Scientist: A phenylalanine on a target helix lies amid this site, touched by all three helices of a 64-residue minibinder. The target is a TerB family tellurite resistance protein from Vibrionaceae.

Target: MLDILDIINEATKEANSFENHAAKDLSLEERLLYLQGIALVMNADGMIHPEEKEFIRILIKSFEMDESILESVVEFAQCPDKDTVQAFFRTFRRRPISQLFLFDALVMTRRDENVDERENAVVDKIAEQLEVLKGL

Starting binder: QSPSEREEDIKIMEKVYEYLKEYASLGNIELLKEVLEFAKKFGFSKYFIEIVEKFIKLFEEKQQ

Structure prediction before any mutation:
Amino acid sequence: MLDILDIINEATKEANSFENHAAKDLSLEERLLYLQGIALVMNADGMIHPEEKEFIRILIKSFEMDESILESVVEFAQCPDKDTVQAFFRTFRRRPISQLFLFDALVMTRRDENVDERENAVVDKIAEQLEVLKGL
Amino acid sequence: QSPSEREEDIKIMEKVYEYLKEYASLGNIELLKEVLEFAKKFGFSKYFIEIVEKFIKLFEEKQQ
Repeated sequence: MLDILDIINEATKEANSFENHAAKDLSLEERLLYLQGIALVMNADGMIHPEEKEFIRILIKSFEMDESILESVVEFAQCPDKDTVQAFFRTFRRRPISQLFLFDALVMTRRDENVDERENAVVDKIAEQLEVLKGL
Repeated sequence: QSPSEREEDIKIMEKVYEYLKEYASLGNIELLKEVLEFAKKFGFSKYFIEIVEKFIKLFEEKQQ
């Protein structure tokens, strides 16, 4: 049996993108909302750090979207409109894909050496509102 | 949820294992343990939790 960790390490070395991100199969609108949600979490302290911006770029590539949208995703997070935030929750509430969204958000907030409690609080609040359990 | 949304969700969940496998290669067992606690707290599916537990066990065995 192949060592699963060796397989993962080999698969990700050269791509700067995730080969198997399930959100890439969502509609264009849903993929954009996903990215906007991630950026909103990362901007919880008022700033998206360069490493966080790079992660968003990796997701954009993983979602097979045009990398030029990075600026607009960052701009949304800096001045979010209420209708788009509402659309995010309407789209993802109680859906299994929300588990993946929360995983991505958690990974970025816990892997950054400059972990901000406001980012942690935003992730927890989003998790409460997505109601993952009720979607199963 | 419409039938097409449910079918799409099922398809997406089938890919969850492969994605988490890629992420596990980024290789922080303490991160996976935090993910597990978070998933249990917010009621993630049994399938998701079992996947994370499997990766934690694999990392623990490799450290021996």

Colleague: All structures and binding effects here are computed estimates, untested by experiment. Each variant makes swaps in the best binder so far, the template.

Scientist: The binder's Leu20 touches target Phe103, and its Phe42 meets target Asp124, Ala127 and Glu128. Does L20M with F42H give better affinity than the start?

Colleague: Yes, better predicted affinity, so this becomes the template. Met20 keeps Phe103, His42 hydrogen-bonds to Asp124, and the binder's Met13 and Val16 gain target Gln99 and Leu100. Histidine may suit that acidic patch, though neither swap is isolated.

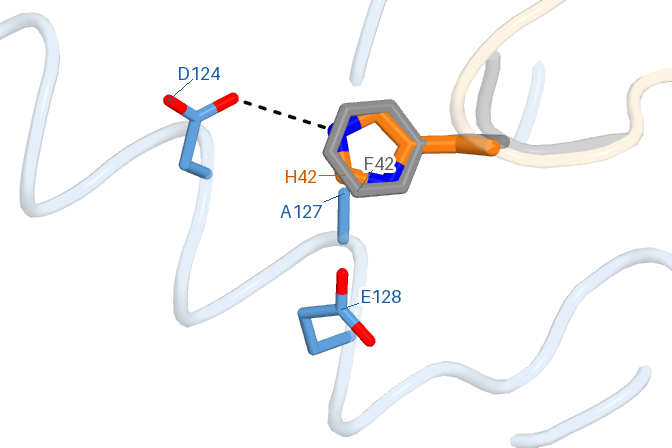
F42H beside target Asp124, Ala127 and Glu128, with the old side chain gray, the new orange and target residues blue. Each close-up shows one of several predicted models, with close polar atoms joined by dashes; some don't hold up in repeat predictions, and the text doesn't count them.

Scientist: Binder Glu8 rests on target Pro96, and binder Phe48 on target Gln99 and Phe103. Does E8V with F48H improve binding?

Colleague: No, predicted binding is far worse, and the template stays. The binder finds no reliable placement, so contacts cannot tell us which swap is responsible.

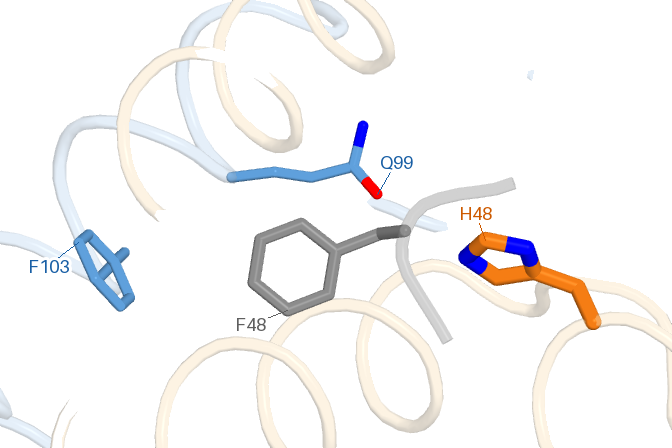
F48H laid onto the earlier pose, near target Gln99 and Phe103.

Scientist: V35I with F48W changes that phenylalanine again, plus a valine touching target Phe103 and Leu106. Stronger or weaker?

Colleague: Weaker in the model, so neither stays. Both keep their partners and Trp48 adds target Leu100, but binder Met13 and Val16 lose their contacts. The added bulk may displace the first helix.

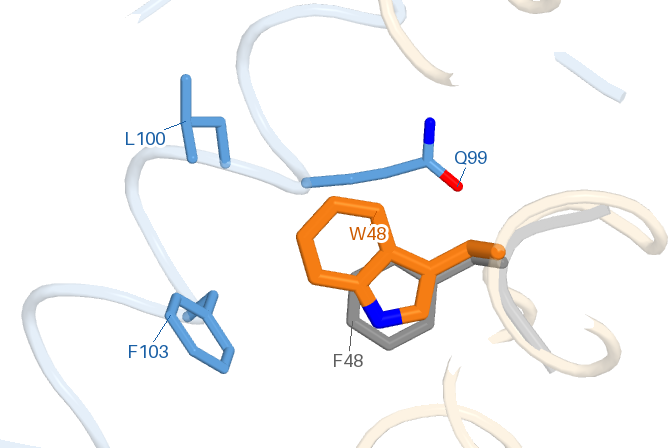
F48W with target Gln99, Leu100 and Phe103.

Scientist: The binder's loop residue Tyr23 lies against target Phe18, Phe103 and Val107. Which binds more strongly, Y23I or the template?

Colleague: The variant is predicted stronger and becomes the template. Ile23 trades Val107 for target Ile7, while binder Val35 loses target Leu106. A compact, nonpolar side chain may fit this greasy patch better.

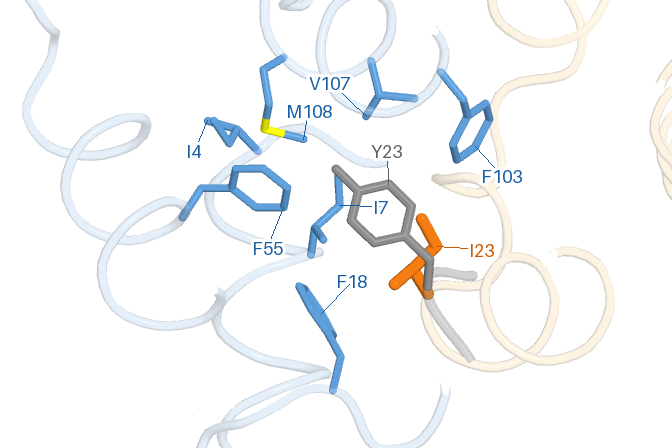
Y23I among target Ile7, Phe18, Phe103 and Val107.

Scientist: Binder Glu18 touches target Asn20, while binder Phe59 has no steady partner. With E18P and F59M, is binding predicted to drop?

Colleague: Yes, it is, so both are discarded. Pro18 still meets Asn20, but binder Glu22 stops packing against target Glu19 while their negative charges lie close. Proline may distort the helix.

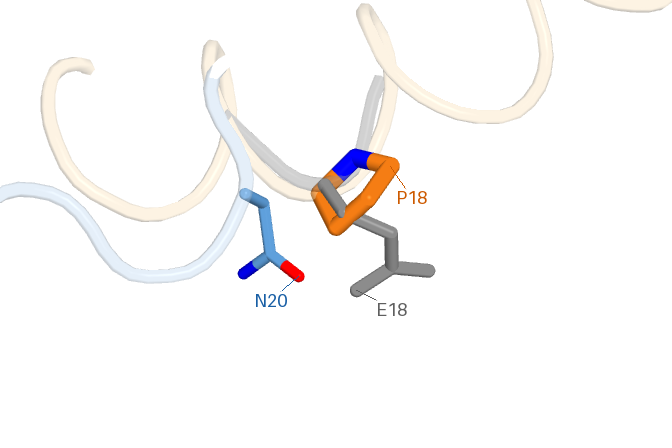
E18P beside target Asn20.

Scientist: Binder Ile12 sits against target Pro96 and Ile97. Does I12F improve, impair or maintain binding?

Colleague: It is expected to maintain it, and the template stays. The ring adds target Ala22 and Leu100, but binder Glu8 and Asp9 lose their contacts, perhaps cancelling the gain.

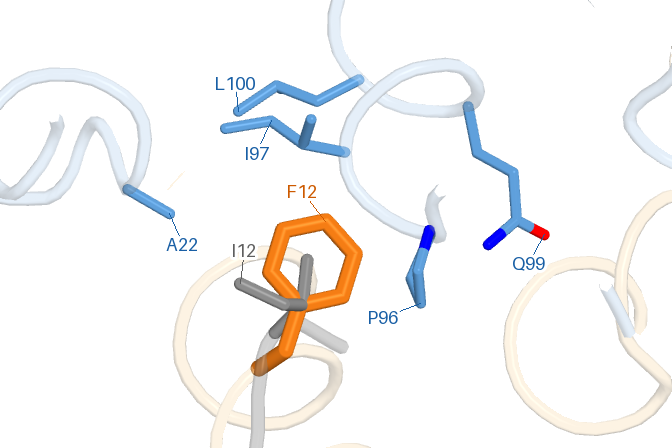
I12F with target Ala22, Pro96, Ile97 and Leu100.

Scientist: Asn28, in a binder loop, touches target Met1. Does N28D give better affinity?

Colleague: No, computed affinity is about equal, so Asn28 remains. Aspartate has no steady partner, suggesting the Met1 contact matters little.

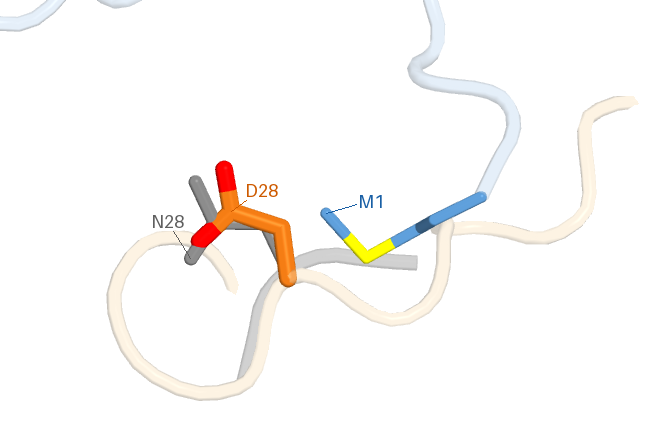
N28D near target Met1.

Scientist: Binder Glu22 lies against target Phe18 and Glu19 and hydrogen-bonds to that loop at Glu19 and Asn20. Does E22N, with E8I at the target Pro96 contact, improve binding?

Colleague: No, modelled binding is far worse, and neither is kept. Ile8 loses Pro96, Asn22 meets only target Ala11, and binder Glu18 and Tyr19 lose Asn20. Asparagine may be too short to hold the loop, though either swap could be responsible.

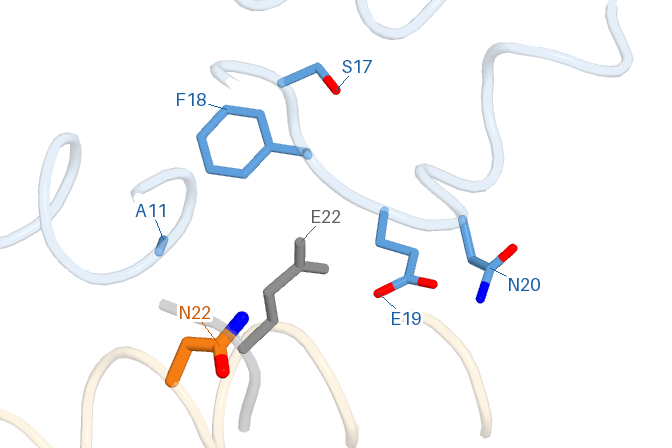
E22N with target Ala11, Phe18, Glu19 and Asn20.

Scientist: Binder Leu26 grazes target Leu2 and Ile7, and binder Leu31 meets target Val107 and Arg110. Is L26V with L31F stronger or weaker?

Colleague: Stronger by prediction, and both enter the template. Val26 has no steady contact, while Phe31 adds target Phe103 and Leu106. Binder Val35 regains Leu106, though binder Ile23 loses Phe103. The ring plausibly covers the hydrophobic helix face better, but the swaps share the credit.

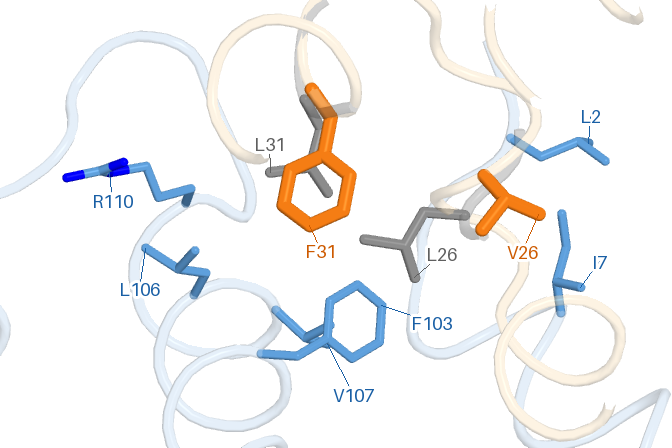
L31F and L26V with target Leu2, Ile7, Phe103, Leu106, Val107 and Arg110.

Scientist: Binder Asp9 touches target Pro96 and hydrogen-bonds to target Gln99, while binder Ile23 meets target Phe18. With D9R and I23A, is binding predicted to drop?

Colleague: Yes, steeply, so the template stands. No dependable arrangement emerges. Alanine may leave a gap, or arginine may disturb the Gln99 bond, but that is conjecture.

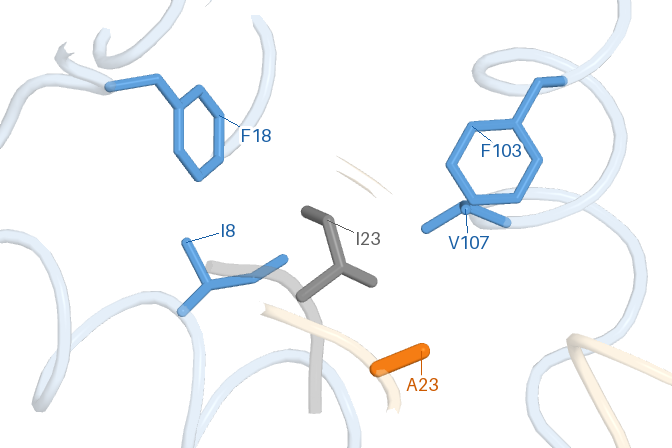
I23A laid onto the earlier pose, near target Ile8, Phe18, Phe103 and Val107.

Scientist: Binder Phe38 nestles among target Leu102, Leu106, Val123, Asp124 and Ala127. What is your estimate for F38R, with F48L at the target Gln99 and Phe103 contact?

Colleague: They are expected to impair binding severely, and neither stays. The binder's placement becomes uncertain. Burying a charge in a mostly nonpolar pocket is a plausible cost, as is losing the Phe48 ring.

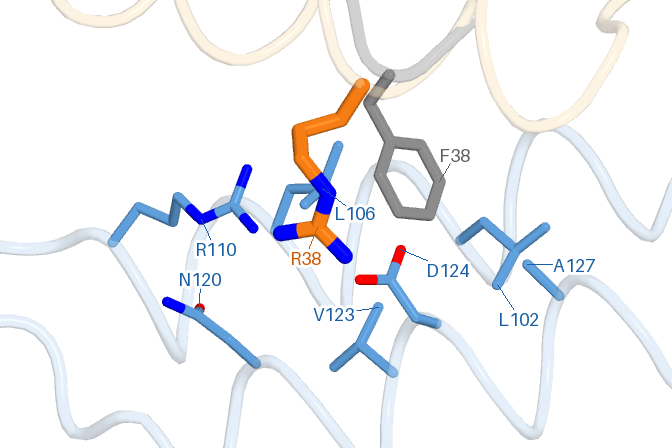
F38R laid onto the earlier pose, among target Leu102, Leu106, Val123, Asp124 and Ala127.

Scientist: Binder Glu34 leans on target Arg110. Does E34D give better affinity?

Colleague: No, about equal in the model, so Glu34 remains. The shorter aspartate hardly reaches Arg110, suggesting this contact contributes little.

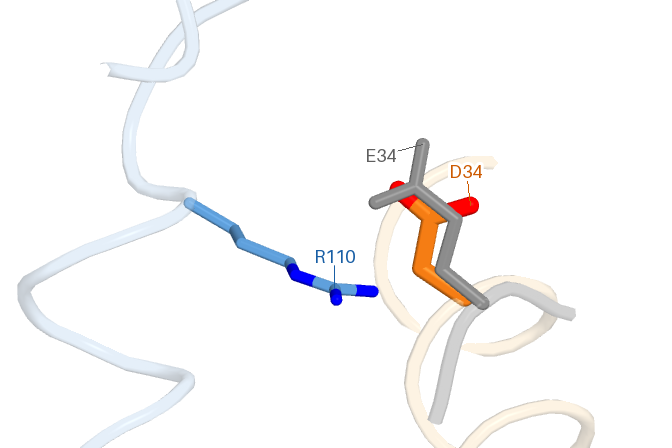
E34D beside target Arg110.

Scientist: In the binder's loops, Ser25 brushes target Val107, and Gly43 skims target Val132, Leu133 and Leu136. Does S25M with G43A improve binding?

Colleague: No, the prediction is roughly neutral, and the template stays. Met25 reaches target Arg110 and Arg111, while Ala43 remains marginal. These contacts may be too peripheral to matter.

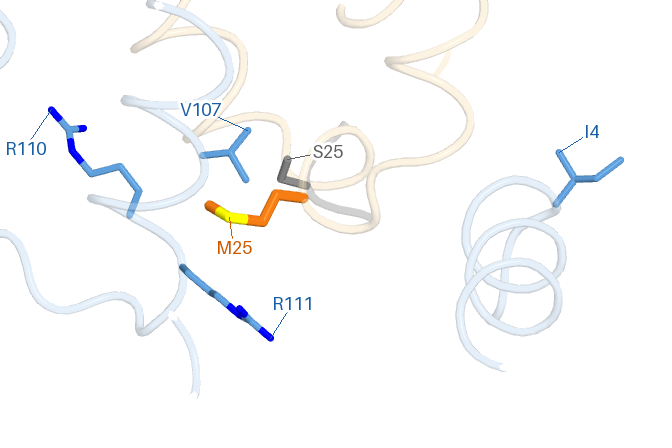
S25M with target Val107, Arg110 and Arg111.

Scientist: Binder Glu30 lacks a steady partner, and binder Phe44 tucks against target Gln99, Leu102 and Val132. Is E30D with F44Y stronger or weaker?

Colleague: Much weaker as modelled, so both are dropped. Asp30 still has no partner, Tyr44 loses Val132, and binder Phe48 loses Gln99. The hydroxyl may fit this nonpolar spot poorly, although aspartate could also destabilize the second helix.

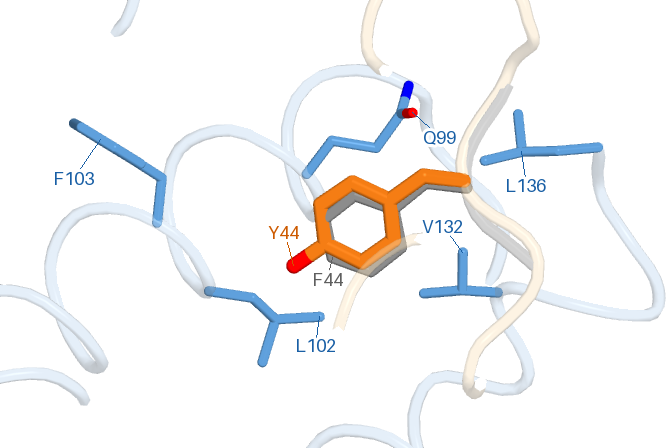
F44Y among target Gln99, Leu102 and Val132.

Scientist: D9M with E18V replaces the acid touching target Pro96 and Gln99, and the one touching target Asn20. How does it rank against the template?

Colleague: They look equivalent in prediction, so the template stays. Met9 keeps Pro96 and Val18 keeps Asn20. Position 9's hydrogen bond disappears, as does binder Glu22's to the Asn20 side chain, so both bonds may be dispensable.

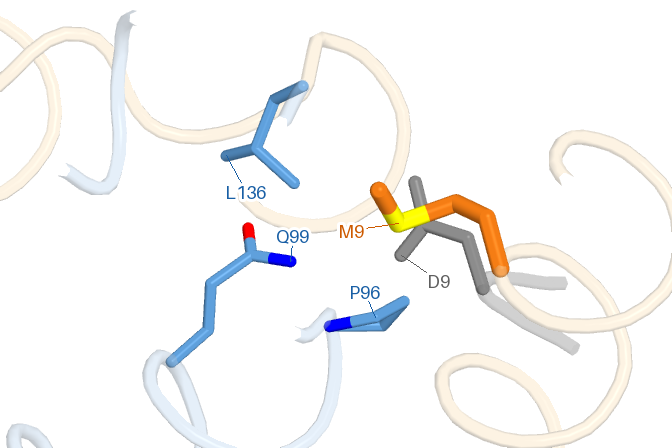
D9M near target Pro96 and Gln99.

Scientist: Assume E18P alone, at that target Asn20 contact. Is binding predicted to drop?

Colleague: Yes, predicted to drop, so Glu18 stays. Pro18 keeps Asn20, but binder Glu22 loses target Phe18 and Glu19, including the Glu19 backbone bond. Since valine was tolerated, proline's disruption of the helix is the likely cause.

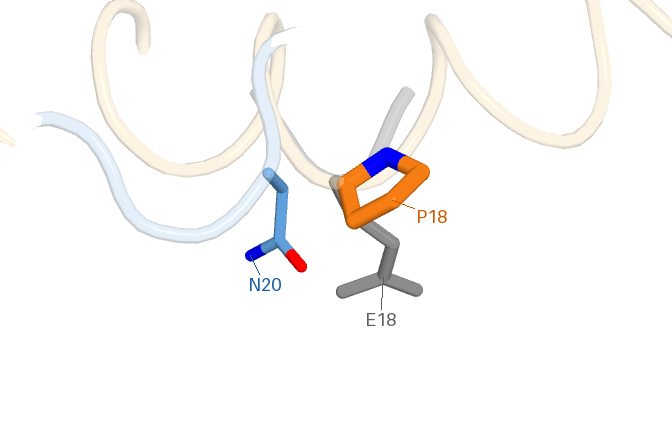
E18P next to target Asn20.

Scientist: Binder His42 hydrogen-bonds to target Asp124 and touches target Ala127. Does H42R, with S25E at the faint target Val107 contact, improve, impair or maintain binding?

Colleague: It is expected to maintain it, so neither is adopted. Arg42 forms a salt bridge with Asp124, and Glu25 another with target Arg111. Exposed charge pairs may barely repay the cost of shedding water.

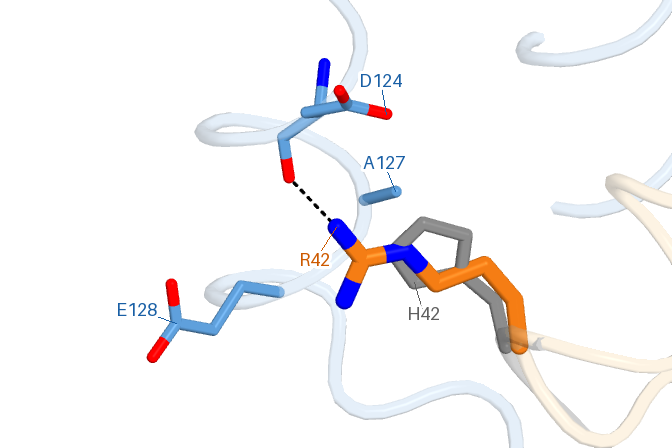
H42R with target Asp124, Ala127 and Glu128.

Scientist: Which design is best overall?

Colleague: The one carrying L20M, Y23I, L26V, L31F and F42H. It is predicted to bind far better than the start, with a confidently modelled interface.

Final binder: QSPSEREEDIKIMEKVYEYMKEIASVGNIEFLKEVLEFAKKHGFSKYFIEIVEKFIKLFEEKQQ

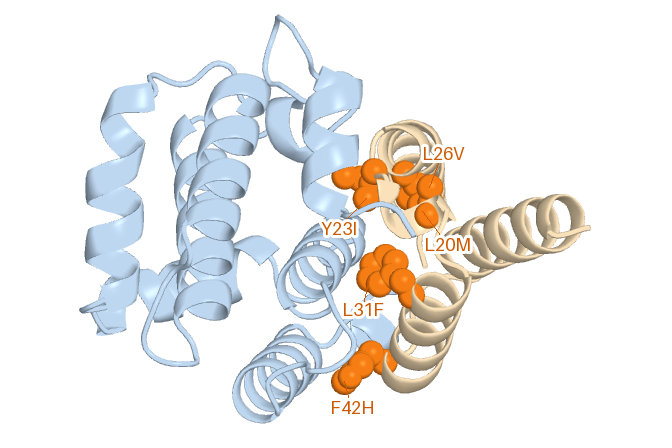
The final complex, target pale blue and binder pale orange, with side chains that differ from the start as orange spheres.

Scientist: What does this target want from a binder?

Colleague: The predictions favor hydrophobic cover around target Phe103 and Leu106, supplied by binder Tyr19, Met20, Phe31, Val35 and Phe48. Binder Phe38 and Phe44 extend it around target Leu102, and isoleucine suits binder position 23, beside target Phe18. At the rim, they favor binder Glu22 reaching the target loop's backbone, and a hydrogen-bond donor at binder position 42, histidine or arginine, facing target Asp124.

They disfavor proline at binder position 18. On the less certain evidence of paired swaps, they also disfavor replacing the binder's Glu8, Phe38, Phe44 or Phe48, or shortening its Glu22 or Ile23. Extra peripheral contacts and salt bridges bring little predicted gain.